Designing a nanobody against ribosomal protein bS6

The target was bS6, a protein of the small ribosomal subunit, from an unclassified Candidatus Gracilibacteria bacterium. The site lay across its beta strands and adjoining loops.

Target sequence: MRQYELMMIVDPSLSAEDRTALVSEIETELSNVGAKIVETNHPGERELAYKIRGSLQGYYLLYTLEKESGDFLEAVKTFNIKPSIWRFMFVRTDA

Starting nanobody: DVQLQASGGGSVQAGGSLRLSCVASQNISSAEYMGWYRQVPGSQRERVALILLGLTFYAGSVEGRFTISRDNAKNSIYLQMNNLKPEDSAVYYCRAKFSSSYWGQGTQVTVSS

Folding the sequences together gives this model.
Amino acid sequence: MRQYELMMIVDPSLSAEDRTALVSEIETELSNVGAKIVETNHPGERELAYKIRGSLQGYYLLYTLEKESGDFLEAVKTFNIKPSIWRFMFVRTDA
Amino acid sequence: DVQLQASGGGSVQAGGSLRLSCVASQNISSAEYMGWYRQVPGSQRERVALILLGLTFYAGSVEGRFTISRDNAKNSIYLQMNNLKPEDSAVYYCRAKFSSSYWGQGTQVTVSS
């Protein structure tokens, strides 16, 4: 069992309903690639150090994940095509 | 290749404070991700504190007690640890991600009750 973190910045202008839907889609995709969410820490809206998509604000999501084997390639493809996901980063933390 | 040099660990009694330092061998202003992790023997490394794109995040167990900061002029990141508890005893590792991810060698923190 390998441990990872997923850090994301999403569009802060999303309504609460649209953000909830996006979060559900993200978590479904993580499940689809065999990742288990061990911990969720959503810091929420924060000021950015520099503009992203013309905004100085971003909405932060942080996940701690476990995954037995394989990679996140399919999740990466899915996240890359979602316009409300501005940045994301998978980081392996057990090695 | 980037090297991270961690220091500032040591032994302290519960309730005490320590300040950890991590000096990078290159300019850190472009690093999007910098943080501190800790590990006790037999466990996985645990994220303690993180700077991501200028924002700070903390593990729930240390929030309010620990403060991460950076000084780009000194190519350094810091962890101020206050009100230390025995469960904070661990090897503390700094981490930075540029194009690749790098770990420091670790510094031991030991908190006695």
């Amino acid at each position: 069992m390998r441990q990872y973190e997923l850090m994301m910045i999403v569009d802060p202008s999303l309504s609460a309903e649209d953000r909830t839907a996006l979060v559900s889609e993200i978590e479904t995709e993580l499940s689809n690639v065999g990742a288990k969410i061990v911990e969720t820490n959503h810091p929420g809206e924060r000021e950015l150090a520099y503009k992203i998509r013309g905004s100085l604000q971003g909405y932060y999501l942080l996940y701690t994940l476990e995954k037995e084997s394989g990679d996140f390639l399919e999740a990466v493809k899915t996240f890359n095509i979602k316009p409300s996901i501005w940045r994301f980063m998978f980081v392996r933390t057990d090695a | 290749d980037v090297q991270l040099q961690a220091s500032g660990g040591g032994s302290v009694q519960a309730g005490g404070s320590l300040r950890l330092s991590c000096v990078a061998s290159q300019n850190i202003s472009s690093a999007e991700y910098m943080g501190w992790y800790r590990q006790v023997p037999g466990s996985q490394r645990e994220r303690v504190a993180l700077i991501l794109l200028g924002l700070t995040f903390y593990a729930g167990s240390v929030e309010g007690r620990f403060t991460i900061s950076r000084d780009n002029a000194k190519n350094s990141i810091y962890l101020q640890m206050n009100n230390l508890k025995p469960e904070d005893s661990a090897v503390y590792y700094c981490r930075a991600k540029f194009s690749s991810s790098y770990w420091g060698q670790g510094t031991q923190v030991t908190v006695s009750s």

Every structure and binding outcome here is a computed prediction, with no affinity experiment behind it. Residues are numbered sequentially along each chain, not by an antibody scheme. Substitutions were always in the binder, and each design was built on and compared with the current lead, initially the starting nanobody.

The first design changed Tyr33 to Ser in the CDR1 loop, and Gly54 to Tyr and Phe57 to Tyr in CDR2. The starting nanobody had no reliable placement on the target, so the old residues had no known partners. Predicted binding worsened. The variant could not be placed either, leaving no contacts to explain why.

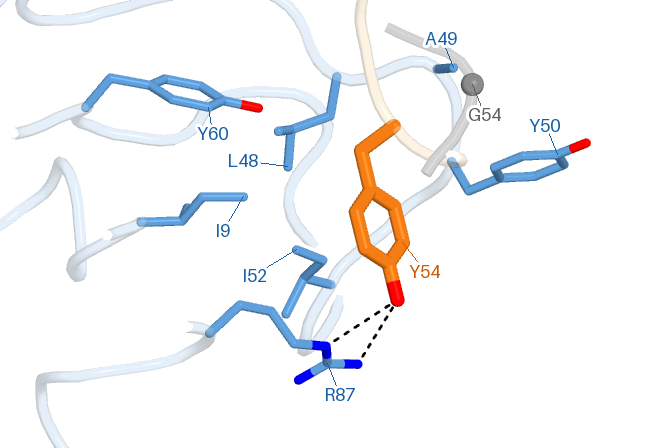
Gly54 to Tyr near target Ala49, Tyr50 and Tyr60, with the old binder laid onto the new pose (old side chain gray, new orange, target blue). Each close-up shows one of several predicted models, with close polar atoms joined by dashes; a bond that most other predictions lack is treated as absent in the text.

The next design changed Leu52 to Val and Leu55 to Val, both in CDR2 and without known partners. This form was predicted to grip more tightly and became the current lead. A credible pose appeared: Val52 rested on target Met7 and made a backbone hydrogen bond to target Tyr60, while Val55 met target Arg46 and Tyr60. Shorter side chains may have let the loop settle, though neither substitution was tested alone.

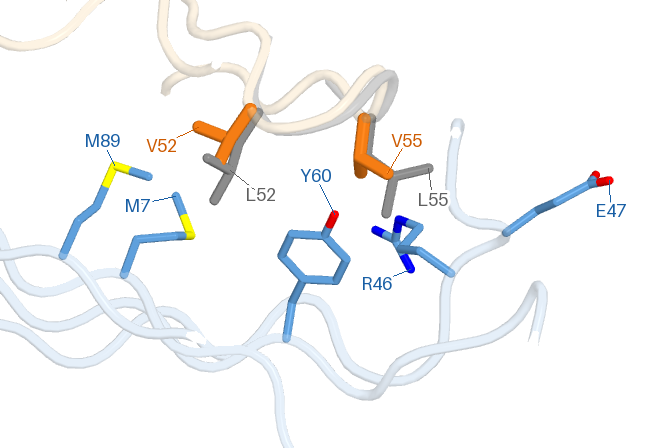
Leu52 to Val and Leu55 to Val beside target Met7, Arg46 and Tyr60.

Tyr58 to Phe removed the hydroxyl from a CDR2 residue that only grazed target Asn41. Modelled engagement stayed about the same, so the lead was kept. Phe58 grazed the same residue, suggesting that the hydroxyl contributed little.

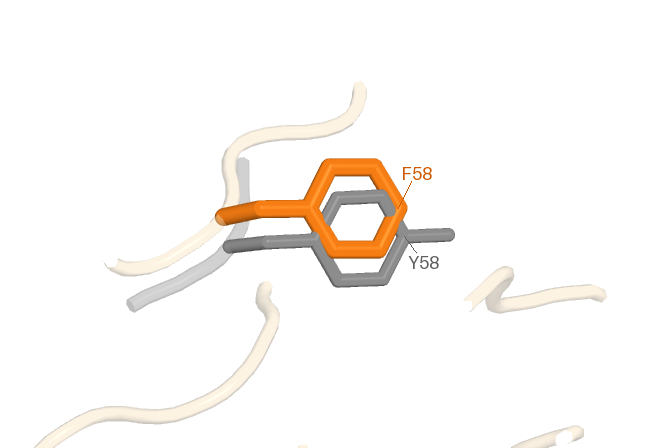
Tyr58 to Phe, with no target residue close enough to draw.

Tyr33 to Pro came with Phe57 to Val. Tyr33 had hydrogen-bonded to target Glu5 and lain against Met89 and Val91, while Phe57 had covered target Met7, Pro43 and Tyr60. Predicted binding became far worse, and no dependable pose remained. Losing both aromatic rings probably removed important packing, and proline may also have distorted the backbone.

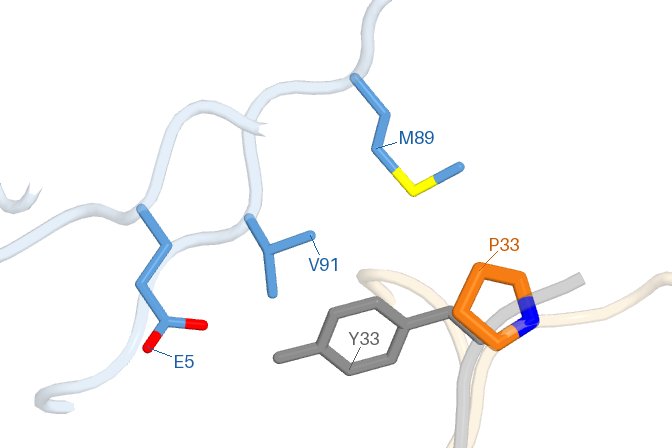
Tyr33 to Pro near target Glu5, Met89 and Val91, with the variant laid onto the earlier pose.

Another design combined Tyr33 to Phe, Leu53 to Arg and Phe57 to Ser. Alongside the contacts of those two rings, Leu53 in CDR2 had touched target Ile9 and Arg87. The modelled grip weakened, and the pose became uncertain. A lost hydroxyl, a lost ring or a positive charge near target Arg87 could each have contributed.

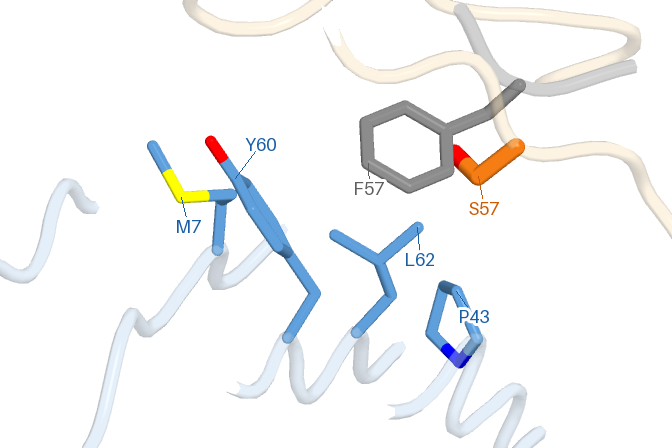
Phe57 to Ser near target Met7, Pro43 and Tyr60.

Tyr33 to Arg altered only the residue spanning target Glu5, Met89 and Val91. Predicted engagement waned, again without a trustworthy pose. Arginine could in principle pair with glutamate, but it apparently could not replace a flat ring that both packed and offered a hydrogen bond.

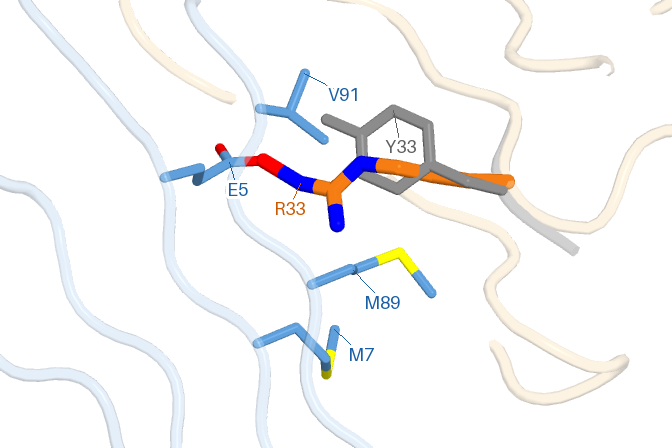
Tyr33 to Arg near target Glu5, Met89 and Val91.

Glu32 to Ser, Tyr33 to Glu and Leu50 to Phe were made together. Flanking the Tyr33 contacts, Glu32 in CDR1 had brushed target Met89, and Leu50 in CDR2 had brushed target Glu5 and Met7. Computed binding fell sharply, and the binder could not be placed reliably. A negative charge facing target Glu5 was a plausible cause, though it was not isolated.

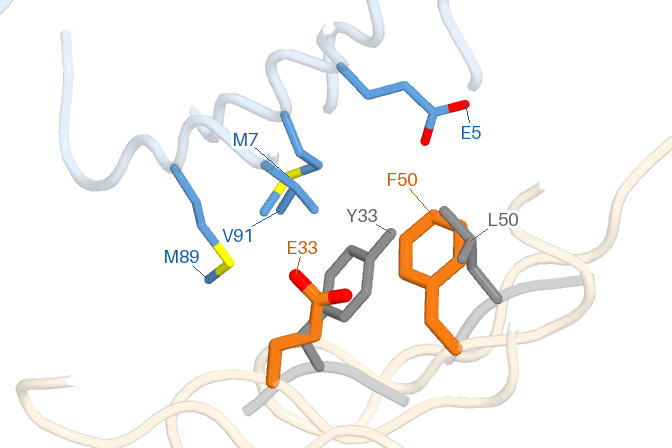
Tyr33 to Glu and Leu50 to Phe near target Glu5, Met7 and Met89.

The following design changed Val52 to Leu, Leu53 to Ala and Phe98 to Tyr. Val52 had sat on target Met7 and Leu53 on target Ile9 and Arg87, while Phe98 in CDR3 had no lasting contact. The predicted grip was about as tight, and the lead stayed. Leu52 added packing on target Tyr60, and Ala53 met target Tyr50 and bonded backbone to backbone with target Ala49. Binder Tyr33 lost its bond to target Glu5, so gains and losses may have cancelled.

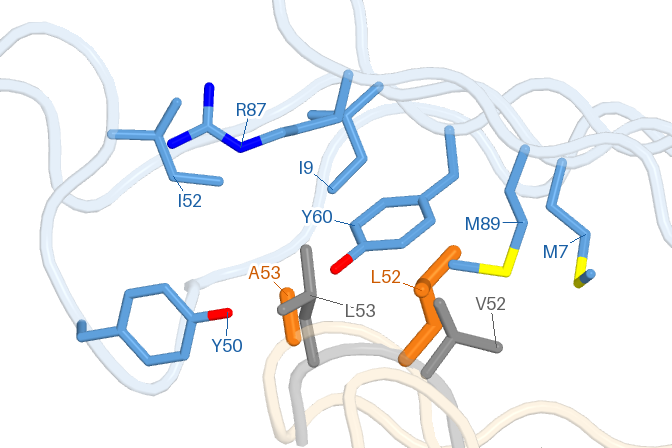
Val52 to Leu and Leu53 to Ala among target Met7, Ile9, Tyr50 and Tyr60.

Val52 to Leu, at the contact with target Met7, was also paired with Ser30 to Asp, a CDR1 position without a steady partner. Modelled engagement was essentially unchanged. Asp30 found no partner, and Leu52 again packed on target Met7 and Tyr60. Since leucine was tolerated here, the earlier gain may have owed more to Val55.

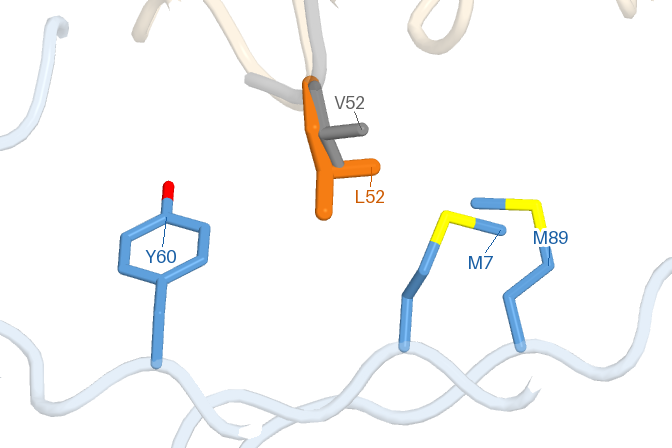
Val52 to Leu beside target Met7, Tyr60 and Met89.

Arg95 to Leu replaced a residue at the base of CDR3 that had hydrogen-bonded to the backbone of target Arg92. Predicted binding improved greatly, making this the current lead. Leu95 packed on target Thr93, and binder Ser101 took over bonding to the Arg92 backbone. The likely benefit was no longer having to bury a positive charge near a target arginine.

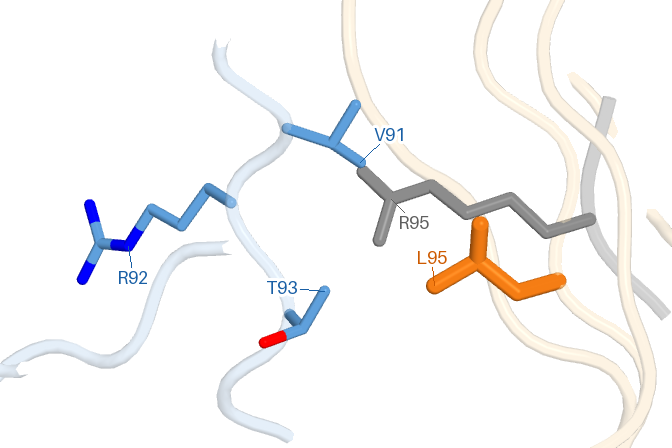
Arg95 to Leu beside target Val91, Arg92 and Thr93.

Phe57 to Trp enlarged the ring lying on target Met7, Pro43, Arg46 and Tyr60. This form was predicted to hold less tightly. Trp57 kept Pro43, reached target Leu62 and hydrogen-bonded to target Asn41, but left its other partners. The larger ring seemed to fit poorly, and a new hydrogen bond did not compensate.

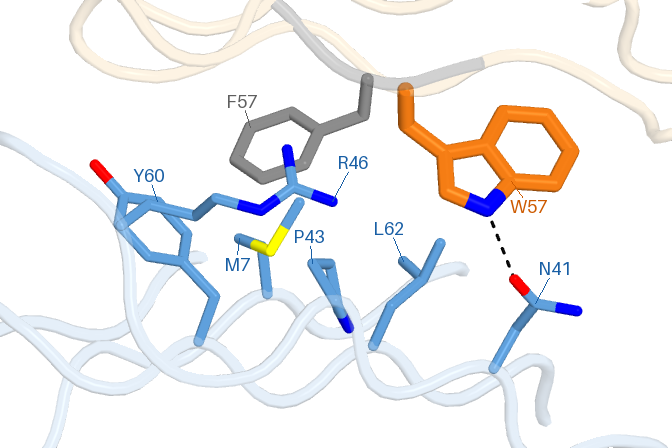
Phe57 to Trp among target Met7, Asn41, Pro43 and Tyr60.

Val52 to Phe was combined with Lys97 to Val and Ser101 to Trp in CDR3. The old residues had met target Met7, Val91 and the Arg92 backbone, respectively. Computed engagement declined. Phe52 spread onto target Ile9, Tyr60 and Met89, Val97 added target Met89, and Trp101 lay on target Val91 and Arg92 while bonding to the Phe90 backbone. Binder Leu53 and Leu95 lost packing, so the extra bulk may have displaced neighbours.

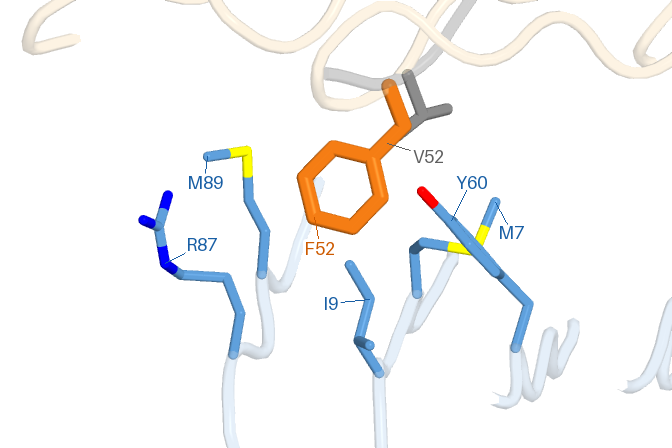
Val52 to Phe among target Met7, Ile9, Tyr60 and Met89.

Val55 to Phe came with Phe57 to Ser. Val55 had touched target Arg46, Leu48 and Tyr60, next to the patch from Met7 to Pro43 under Phe57. Predicted binding deteriorated greatly. Phe55 packed on target Pro43, Arg46 and Tyr60, while Ser57 merely skimmed target Asn41. A ring at 55 apparently could not stand in for one at 57.

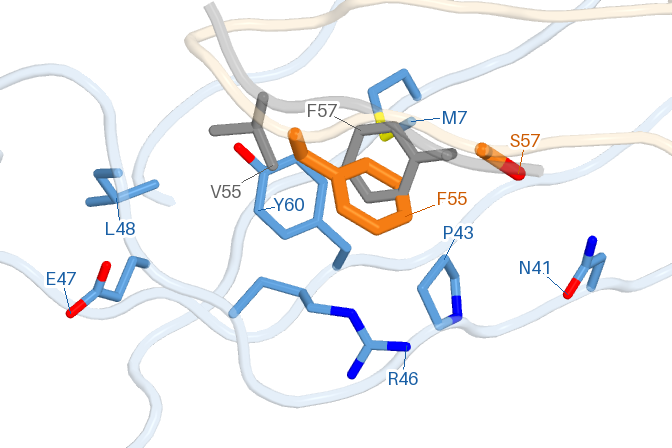
Val55 to Phe and Phe57 to Ser near target Pro43, Arg46 and Tyr60.

Leu53 to Ala, now alone, trimmed a side chain resting on target Arg87 and Met89. The modelled grip tightened, and this became the current lead. Ala53 made only light contacts around target Ile9, Tyr50 and Tyr60, but binder Glu32 gained a salt bridge to target Arg87 and a hydrogen bond to target Tyr50. Those bonds had also appeared in weaker designs, so the contacts did not fully explain the gain. Leucine may simply have fitted awkwardly.

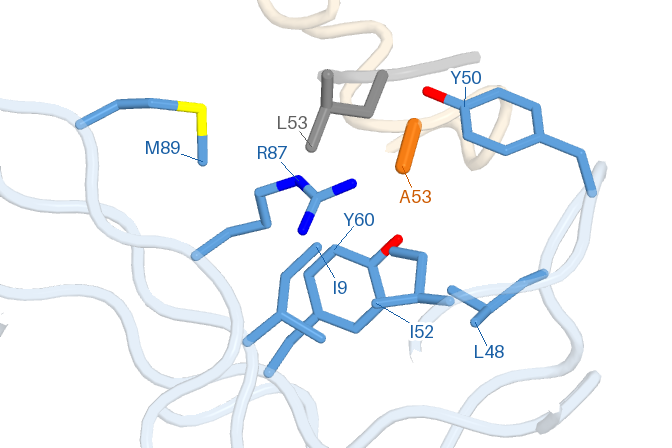
Leu53 to Ala among target Ile9, Tyr50, Arg87 and Met89.

Leu50 to His, Gly54 to Leu and Phe57 to Glu followed. Leu50 had lightly touched target Met7 and Gly54 target Ala49, while Phe57 covered its usual patch. Predicted engagement dropped steeply. His50 hydrogen-bonded to target Tyr60, Leu54 packed on target Ala49 and Tyr50, and Glu57 formed a salt bridge with target Arg46. However, binder Glu32 and Val52 lost their polar bonds. Polar groups over a greasy surface, or loss of the flexible glycine, could have been responsible.

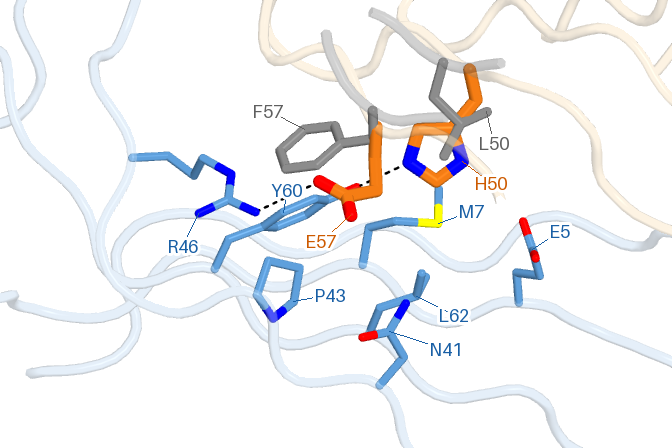
Leu50 to His and Phe57 to Glu near target Met7, Arg46 and Tyr60.

Phe98 to Tyr, by itself, added a hydroxyl to a residue with no persistent target contact. Computed binding held roughly steady, and the lead was retained. Tyr98 found no partner either, as expected outside the interface.

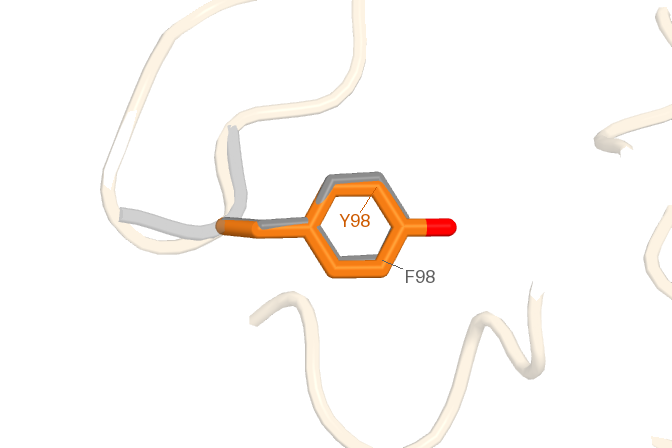
Phe98 to Tyr, with no target residue within drawing range.

Ala53 to Trp, Thr56 to Pro and Lys97 to Leu were introduced together. Ala53 had made only glancing contacts, Thr56 in CDR2 had no steady ones, and Lys97 had packed on target Met89 and bonded to the Phe90 backbone. This form was predicted to bind more tightly and became the current lead. Trp53 lay across target Met7, Met8, Ile9, Tyr60, Arg87, Phe88 and Met89. Leu97 kept Met89, and Pro56 had no steady partner. The broad ring probably filled space that leucine had not, although loop stiffening or removal of the lysine charge may have shared the credit.

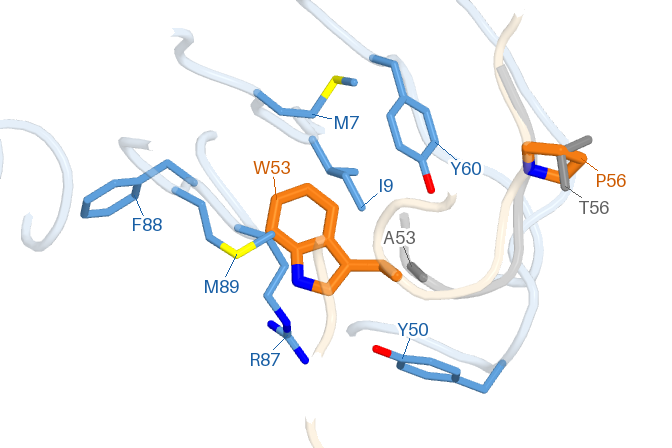
Ala53 to Trp and Thr56 to Pro, with target Met7, Ile9, Tyr60, Arg87 and Met89.

Glu32 to Asp shortened a residue just touching target Met89, while Trp53 to Phe shrank the ring spanning the strands. Modelled engagement weakened. Asp32 hydrogen-bonded to target Tyr50, and Phe53 shifted toward target Tyr50 and Ile52, leaving Met7, Met8, Tyr60 and Phe88. Lost coverage was a likely reason, though the two substitutions were not separated.

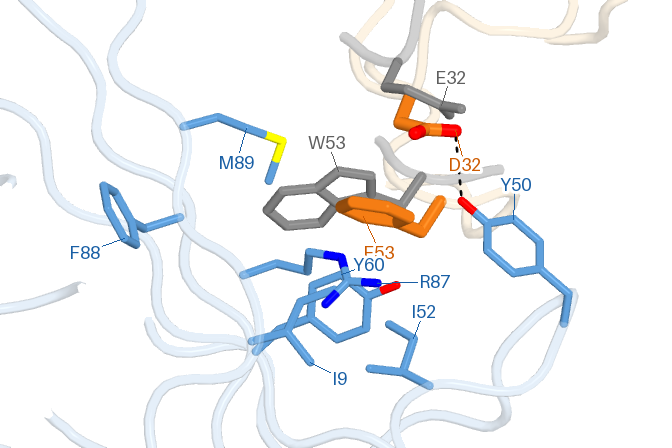
Glu32 to Asp and Trp53 to Phe, with target Ile9, Tyr50, Arg87 and Met89.

Leu50 to Phe enlarged a residue in faint contact with target Glu5 and Met7. Predicted binding was little changed, so the lead stood. Phe50 packed on target Leu62 while binder Arg47 lost that contact, suggesting an even exchange.

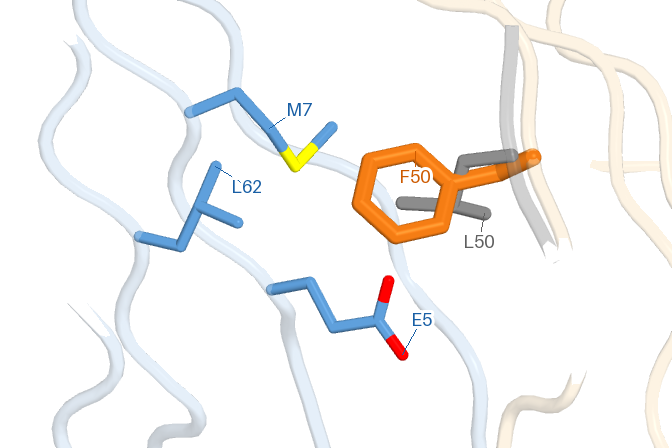
Leu50 to Phe near target Glu5, Met7 and Leu62.

The best design overall carried Val52, Trp53, Val55, Pro56, Leu95 and Leu97. It had a confidently modelled interface and was predicted to bind far better than the starting nanobody.

Final sequence: DVQLQASGGGSVQAGGSLRLSCVASQNISSAEYMGWYRQVPGSQRERVALIVWGVPFYAGSVEGRFTISRDNAKNSIYLQMNNLKPEDSAVYYCLALFSSSYWGQGTQVTVSS

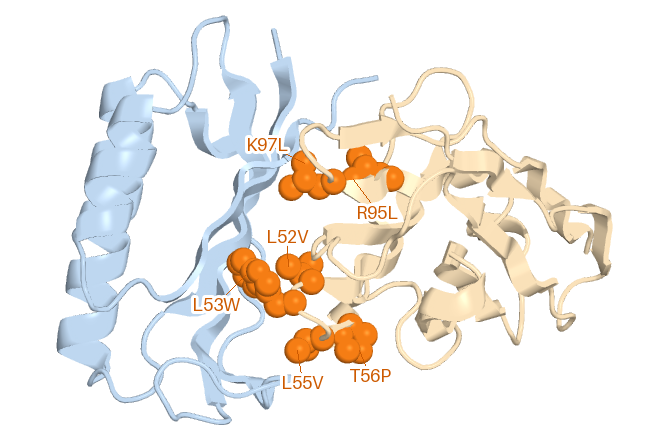
The final complex, target pale blue and binder pale orange, with side chains that differ from the start as orange spheres.

The predictions favored a binder that covered the target's hydrophobic strand surface with well-fitted rings: Trp53 between target Ile9 and Met89, Phe57 over target Met7, Pro43 and Tyr60, and Tyr33 on target Met89 and Val91. Target Glu5 was met by hydrogen bonds from binder Tyr33 and framework Tyr37, and by a salt bridge from framework Arg47. Modest aliphatic side chains suited binder positions 52 and 55. Leucine at 95 gave the largest isolated predicted gain, joining framework Trp103 on target Thr93, with Leu97 on target Met89 and Ser101 bonding to the target Arg92 backbone. Binder positions 50, 58 and 98 tolerated conservative changes. The predictions argued against replacing Tyr33 or Phe57, keeping arginine at 95, or giving up well-fitted packing for an extra hydrogen bond or salt bridge.